The target was the merR-type HTH domain of the transcriptional activator TipA from Streptomyces coelicolor.

Target sequence: MSYSVGQVAGFAGVTVRTLHHYDDIGLLVPSERSHAGHRRYSDADLDRLQQILFYRELGFPLDEVAALLDD

Starting antibody Fv, numbered sequentially along each chain: VH: EVQLVESGGGLVQPGRSLRLSCTASGFTFSDADMSWVRQAPGKGLEWVAEINTESDDGHTEYAESVKGRFTISRDDSKSIVYLQMNSLRTEDTALYYCTRNSVTRVGTTSYYADAMDVWGKGTTVTVSS VL: DIQMTQSPSSVSASVGDRVTITCRASQSVDLFLNWYQQKPGKAPKLLIYAASNLESGVPSRFSGSGSGTDFTLTISSLQPEDFASYFCQQVEFMPLTFGGGTKVEME

Predicted structure:
Amino acid sequence: MSYSVGQVAGFAGVTVRTLHHYDDIGLLVPSERSHAGHRRYSDADLDRLQQILFYRELGFPLDEVAALLDD
Amino acid sequence: EVQLVESGGGLVQPGRSLRLSCTASGFTFSDADMSWVRQAPGKGLEWVAEINTESDDGHTEYAESVKGRFTISRDDSKSIVYLQMNSLRTEDTALYYCTRNSVTRVGTTSYYADAMDVWGKGTTVTVSS
Amino acid sequence: DIQMTQSPSSVSASVGDRVTITCRASQSVDLFLNWYQQKPGKAPKLLIYAASNLESGVPSRFSGSGSGTDFTLTISSLQPEDFASYFCQQVEFMPLTFGGGTKVEME
């Protein structure tokens, strides 16, 4: 299943700009791009996003979340 | 000079509709995310709706209080943001501001600063019997 | 929804006073926190973005600090033009939410 950045933002309750930031810092890189170059997210990307948001809800800053998930 | 100019406010009865317009100038409108923010008389600020760029599929988000009644849209060829407000209620009475969300790189970690850096003067909507 | 709680809701102060306004988020918003100034009858104006960065043209007597859930706006020496309302805003999570505002008024 492939999702647009807007669909993912809507599911996750974050801004589209937040998802752009996660991509730019390598925390959540969308698995694909459309013909027009738009971000496309997979089900595995959504699973990773859920893990990111779990740690964010616990109060971990983003740089610590990245380190935790890359272990 | 970057400017946002709102129009379309007025006095309407509950249950009626209004359409607000926000004309943008002085920046590349198609690259900007845009929002509406309202302020009831003597009250604080409430975000109402946001519309993203075409490259983000024109994604829209709404405050729960207006979801299903209000529709944000944009016309990039005219540099205009609209807010269609249906089924208006007295609690929708407010000054409505158009805003631009700006993203600026900050710090060594490439953090993006997301902020409403440009505001219009607002247009007043009064919903009263 | 992320609740943003500002305190105090109002403060009476004199020119030259140090004024401190706090903003607490109901969950961490990391550094994604802005401060706005609104003078009577005017639109809000961005003062501080990303918790601690001054917007261009904002006087250095304004400063912001904090991360996560607890944030502070400080005016080191209040000037006559600083009597206004101040709002914090988180921008990580939807819906975007503002604090209830703090009115700084002449004693």

Every structure and outcome described here was computed, and none was measured.

## Variant 1

Binding to the target under heavy D33→E + heavy N52→W was predicted to be severely impaired, so the starting design remained the current lead. In CDR-H1, glutamate kept aspartate's salt bridge to target R17. In CDR-H2, asparagine had rested on target V16, and tryptophan also reached R17 and H20. However, heavy D56 lost target V16 and heavy N101 lost target R17, suggesting that the larger side chains crowded their neighbours.

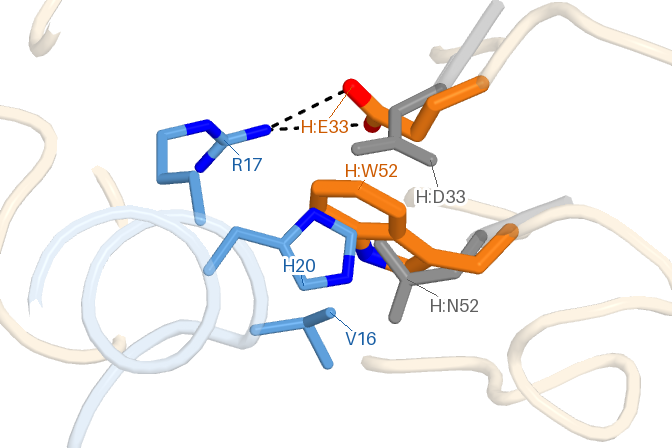
Heavy N52→W + heavy D33→E beside target V16, R17 and H20, with old side chains gray, new ones orange and target residues blue. In every panel, a dashed line is a polar contact in that particular model; a bond that most other predictions lack is treated as absent in the text.

## Variant 2

In the model, heavy N101→R + light F32→L rendered the binder less sticky toward the target. The CDR-H3 arginine still touched target R17 but brought a like charge close to it. In CDR-L1, phenylalanine had covered target H21 and L62, whereas leucine only grazed T18. Repulsion, lost aromatic packing or both could have been responsible.

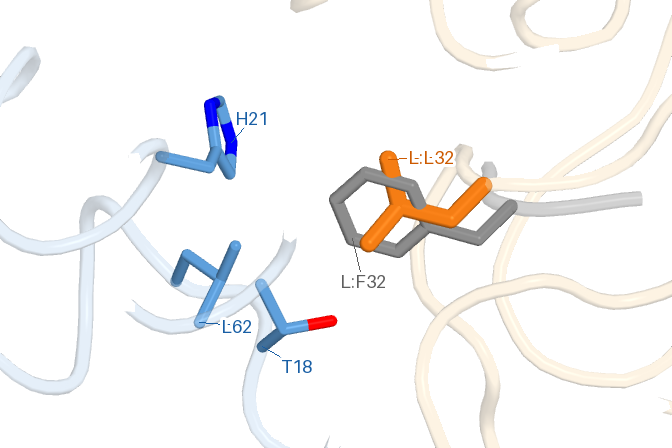
Light F32→L with target T18, H21 and L62.

## Variant 3

Heavy D57→E + heavy Y111→F on the binder: predicted binding went up, making this the current lead. The CDR-H2 aspartate had hardly reached target S4 and H38. Glutamate, one methylene longer, lay against H38 and formed a salt bridge with target R40. In CDR-H3, phenylalanine exchanged tyrosine's packing on target H21 for a backbone hydrogen bond. The new charge pair plausibly helped, although neither substitution was tested alone.

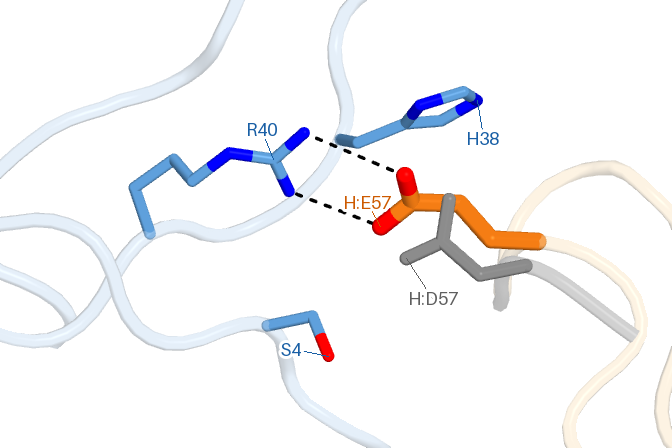
Heavy D57→E with target S4, H38 and R40.

## Variant 4

Binding under heavy E57→D + heavy R105→T was predicted to be greatly impaired. The shorter acid gave up target H38 and R40 for a hydrogen bond to S4. In CDR-H3, arginine had paired with target D24, while threonine found no lasting partner. Heavy D33 and E50 also lost their salt bridges to target R17, so a broad loss of charge pairing was a likely cause.

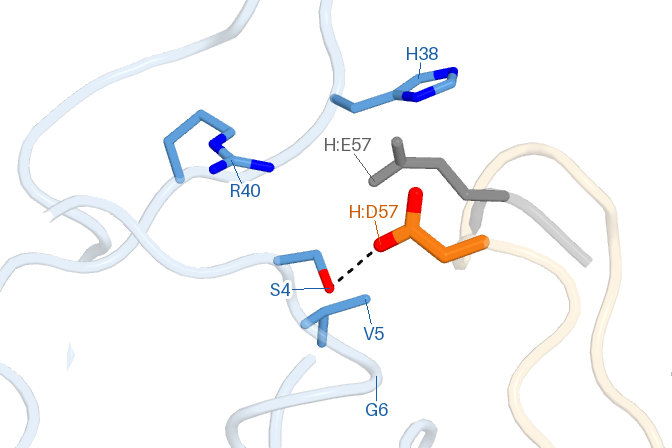
Heavy E57→D near target S4, H38 and R40.

## Variant 5

As modelled, heavy T109→Y + light S28→W left the binder about as sticky as the current lead, which was retained. Both residues at heavy 109 merely brushed target H21 and I25. In CDR-L1, tryptophan replaced serine's backbone hydrogen bond to target R56 with packing against G59, perhaps an even trade.

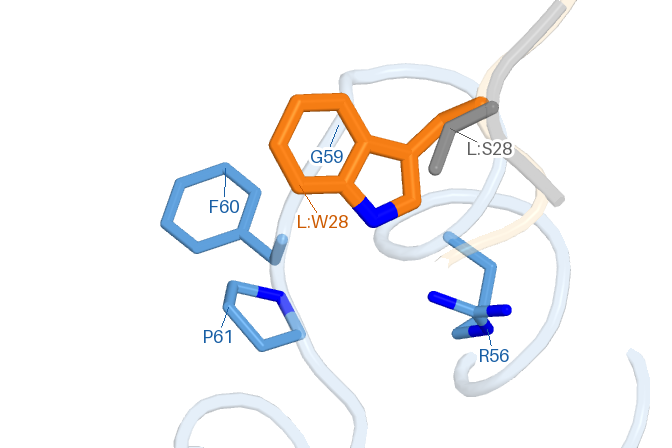
Light S28→W with target R56, G59, F60 and P61.

## Variant 6

Heavy D56→Q + heavy T109→G on the binder: predicted binding fell far below the current lead. The CDR-H2 aspartate had sat against target V5 and V16 and hydrogen-bonded to H20, whereas neutral glutamine kept only V5. Glycine removed faint contacts with target H21 and I25 and may also have loosened CDR-H3.

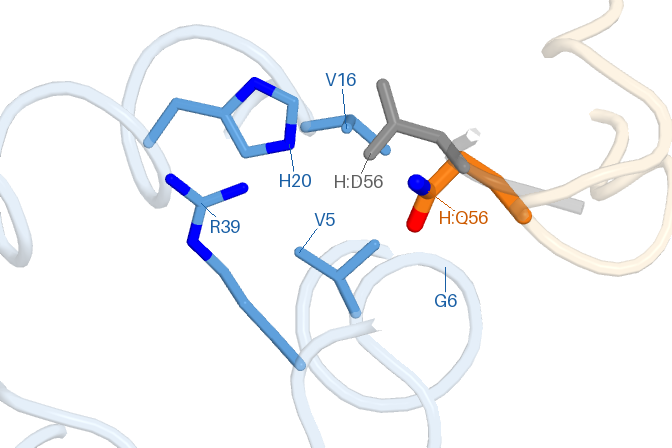
Heavy D56→Q near target V5, V16 and H20.

## Variant 7

Binding under light D30→L + light V91→L was predicted to be impaired. Light 30 shifted from target P61 to R56 and L62. Light 91 in CDR-L3, previously just touching target T15 and T18, gained a backbone hydrogen bond to T15. Meanwhile, heavy N101 and V103 came away from target R17, which may have outweighed those local gains.

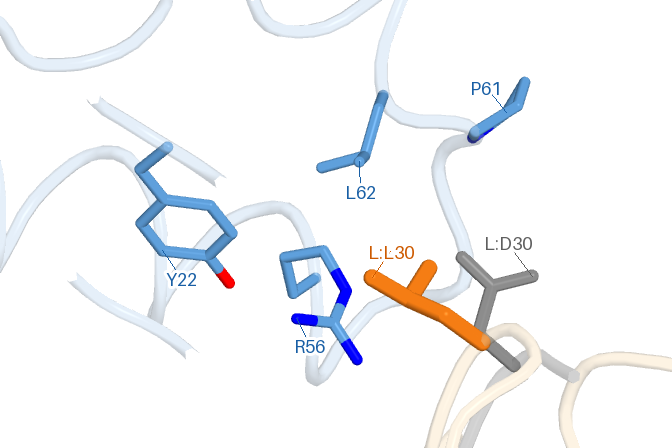
Light D30→L with target Y22, R56, P61 and L62.

## Variant 8

In the prediction, heavy T109→L + light V29→W probably made the binder less sticky. Leucine lost threonine's faint contacts with target H21 and I25, and tryptophan, like valine, only skimmed target R56. These contacts explained little, although neighbouring light S28 and D30 did lose their holds on target R56 and P61, respectively.

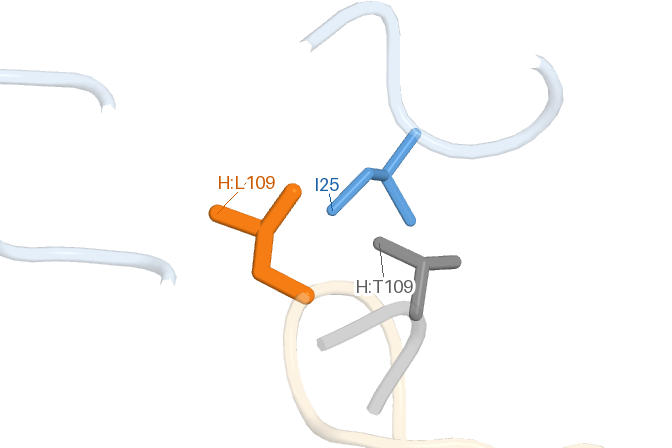
Heavy T109→L with target I25.

## Variant 9

Heavy N52→D + heavy E57→D on the binder: predicted binding dropped steeply against the current lead. Heavy 52 went from resting on target V16 to scarcely meeting V16 and R17. Aspartate at heavy 57 hydrogen-bonded to target H38 but again lacked the R40 salt bridge, suggesting that the charge needed glutamate's reach.

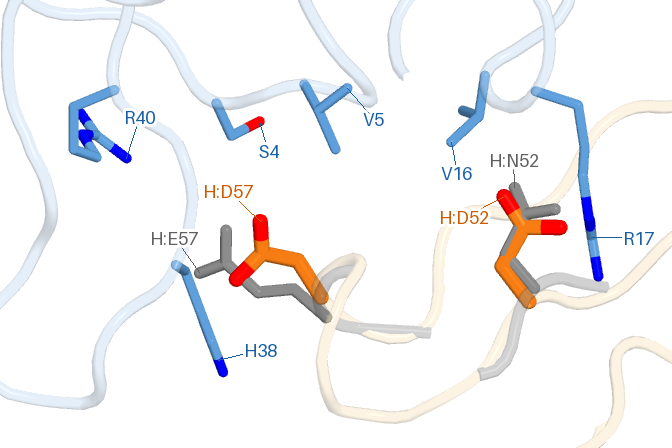
Heavy E57→D + heavy N52→D near target V16, R17, H38 and R40.

## Variant 10

Binding under heavy G107→V + light M94→T was predicted to be improved, and this variant became the current lead. In CDR-L3, threonine kept methionine's main-chain hydrogen bond with target G13 and its packing against T15, while its hydroxyl added a bond to the G13 backbone. Heavy 107 made no steady target contact in either form, though valine may have helped by stiffening CDR-H3.

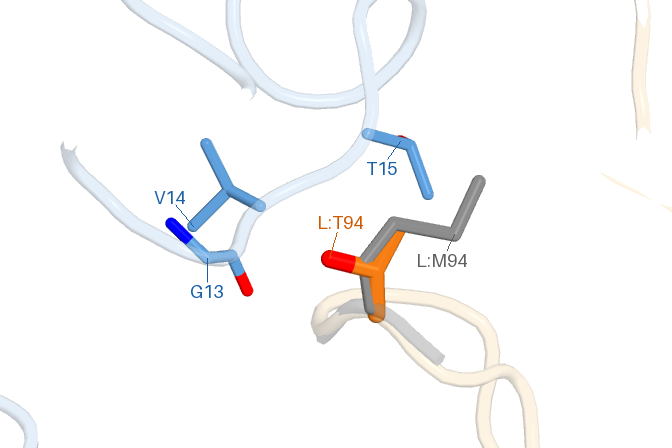
Light M94→T with target G13, V14 and T15.

## Variant 11

In the model, light S28→Y + light T94→Q rendered the binder far less sticky. Tyrosine lay across target R56, G59 and F60 but forfeited serine's hydrogen bonds to R56. Glutamine kept the main-chain bond with target G13 but lost the one from threonine's hydroxyl. Extra packing apparently did not make up for these polar contacts.

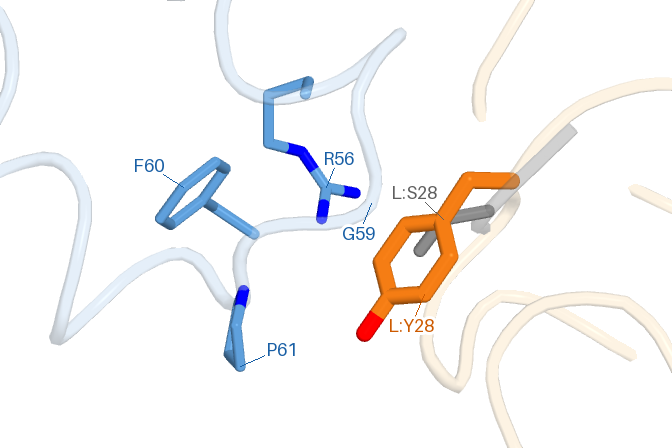
Light S28→Y with target R56, G59, F60 and P61.

## Variant 12

Heavy D33→E + heavy N52→Y on the binder: predicted binding was sharply down on the current lead. Glutamate preserved the salt bridge to target R17, and tyrosine added hydrogen bonds with V16 and R17, so the local contacts did not explain the result. Elsewhere, heavy V103 lost target R17 and light T94 lost target T15. As in variant 1, either the longer acid or the aromatic ring might have strained the fit.

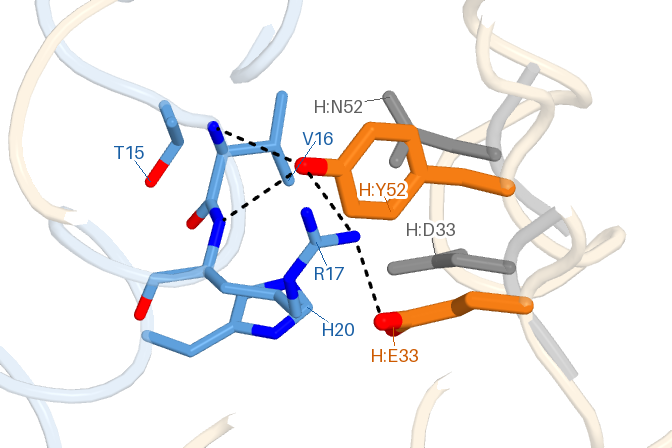
Heavy N52→Y + heavy D33→E with target T15, V16, R17 and H20.

## Variant 13

Binding under heavy S55→E + heavy D114→Y was predicted to be roughly preserved, and the current lead stayed. The CDR-H2 serine had only grazed target H38, whereas glutamate met H20 and paired with R39. In CDR-H3, tyrosine still touched target R17 but gave up aspartate's salt bridge, and heavy E50 lost its bridge too. The gain at target R39 may have offset these losses.

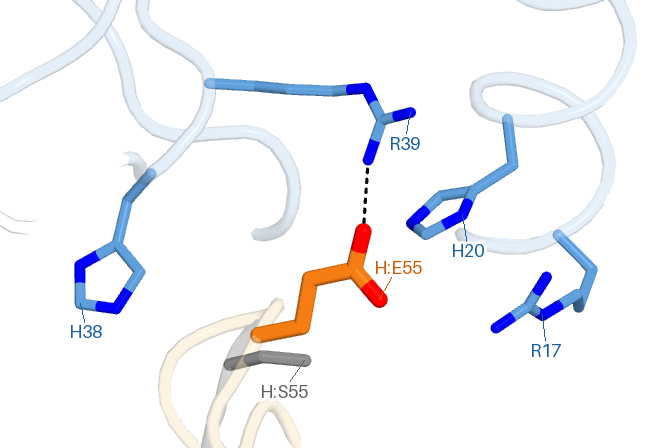
Heavy S55→E with target R17, H20, H38 and R39.

## Variant 14

As computed, heavy H59→T + light V29→Y made the binder much less sticky. Threonine retained histidine's CDR-H2 contacts with target G6 and V16. Valine had skimmed target R56, while tyrosine leaned on L62 and hydrogen-bonded to its backbone. The cost may have arisen elsewhere, since heavy D33 and N101 both let go of target R17.

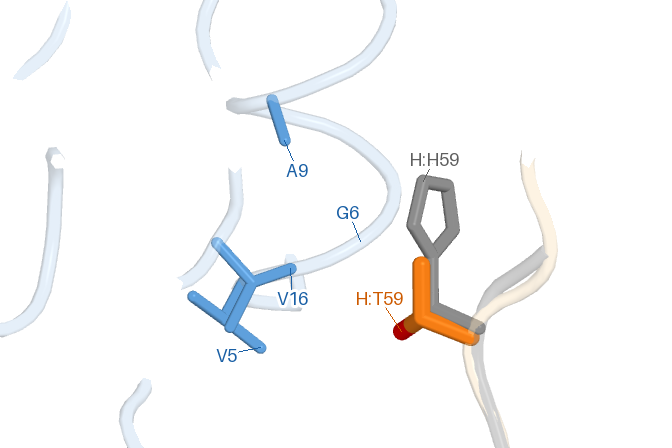
Heavy H59→T with target V5, G6, A9 and V16.

## Variant 15

Heavy E57→S + light Q27→H on the binder: predicted binding went down against the current lead. Short, uncharged serine lost target H38 and the R40 salt bridge, and only brushed S4. In CDR-L1, histidine touched target E57 as glutamine had, which made the heavy-chain substitution the likelier cause.

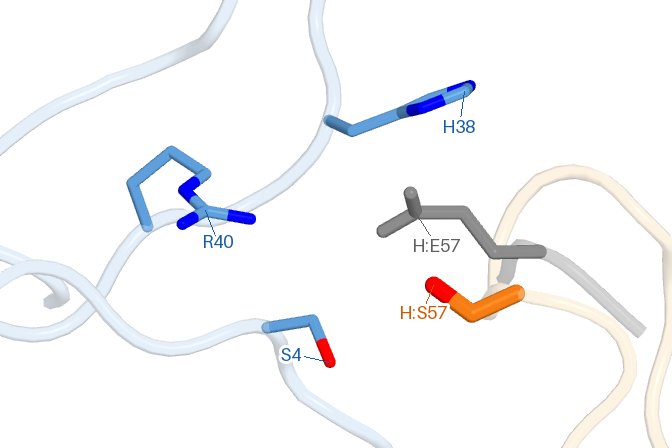
Heavy E57→S with target S4, H38 and R40.

## Variant 16

Binding under light Q27→R + light L96→T was predicted to be slightly impaired. Arginine kept glutamine's contact with target E57 but formed no salt bridge, despite the opposite charges. In CDR-L3, threonine lost leucine's faint contacts with target T15 and R17, and nearby light T94 slipped off target T15, perhaps accounting for the small decline.

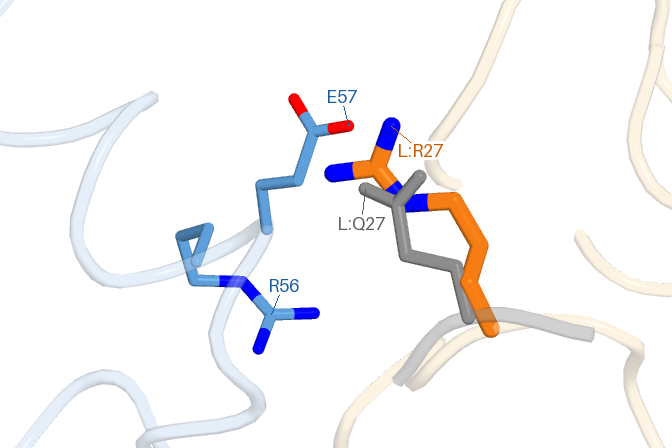
Light Q27→R with target R56 and E57.

## Variant 17

In the model, heavy N101→H + heavy Y112→L rendered the binder slightly stickier, and it became the current lead. Within CDR-H3, histidine kept asparagine's packing against target R17 and added a hydrogen bond, which a neutral imidazole can accept. Leucine lost tyrosine's contact with target I25 but retained those with H21 and D24. Heavy R105 also regained its salt bridge to target D24. Either substitution could have contributed.

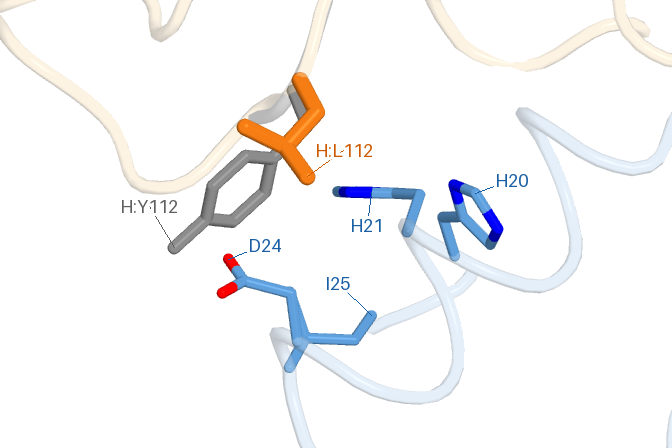
Heavy Y112→L with target H20, H21, D24 and I25.

## The resulting design

Variant 17 was the best overall and was predicted to bind far better than the start. It carried heavy D57→E + heavy N101→H + heavy G107→V + heavy Y111→F + heavy Y112→L + light M94→T.

Final sequence: VH: EVQLVESGGGLVQPGRSLRLSCTASGFTFSDADMSWVRQAPGKGLEWVAEINTESDEGHTEYAESVKGRFTISRDDSKSIVYLQMNSLRTEDTALYYCTRHSVTRVVTTSFLADAMDVWGKGTTVTVSS VL: DIQMTQSPSSVSASVGDRVTITCRASQSVDLFLNWYQQKPGKAPKLLIYAASNLESGVPSRFSGSGSGTDFTLTISSLQPEDFASYFCQQVEFTPLTFGGGTKVEME

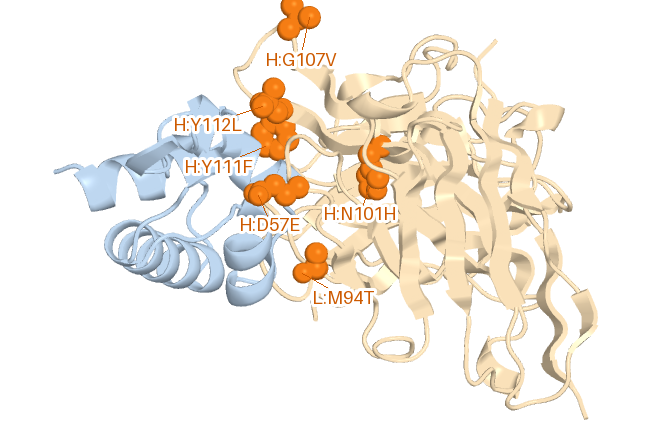
The whole final complex, with the target pale blue, the binder pale orange and side chains that differ from the start as orange spheres.

## What the predictions favored

The predictions favored acids that could reach the target's arginines. Heavy D33, E50 and D114 surrounded target R17, supported by heavy H101 and V103. Glutamate at heavy 57 reached target R40, which neither aspartate nor serine did. Light E92 paired with target R56 and hydrogen-bonded to T15, T18 and Y22. With the charges reversed, heavy R105 met target D24.

Compact polar side chains suited heavy 52 and 56 beside target V16, light 28 beside target R56, and light 94 beside target G13. Aromatic or aliphatic groups at light 32, heavy 111 and heavy 112 covered the surface around target H21, while heavy H59 and light F93 lay against target V16 and V14, respectively.

Because substitutions came in pairs, the cautions remained inferences. The predictions disfavored enlarging heavy 33 and 52 together, placing a positive charge beside target R17, shortening heavy 57, and replacing heavy D56 or light F32. Added bulk in CDR-L1 brought no predicted gain, and new contacts often failed to compensate when established salt bridges and hydrogen bonds were lost.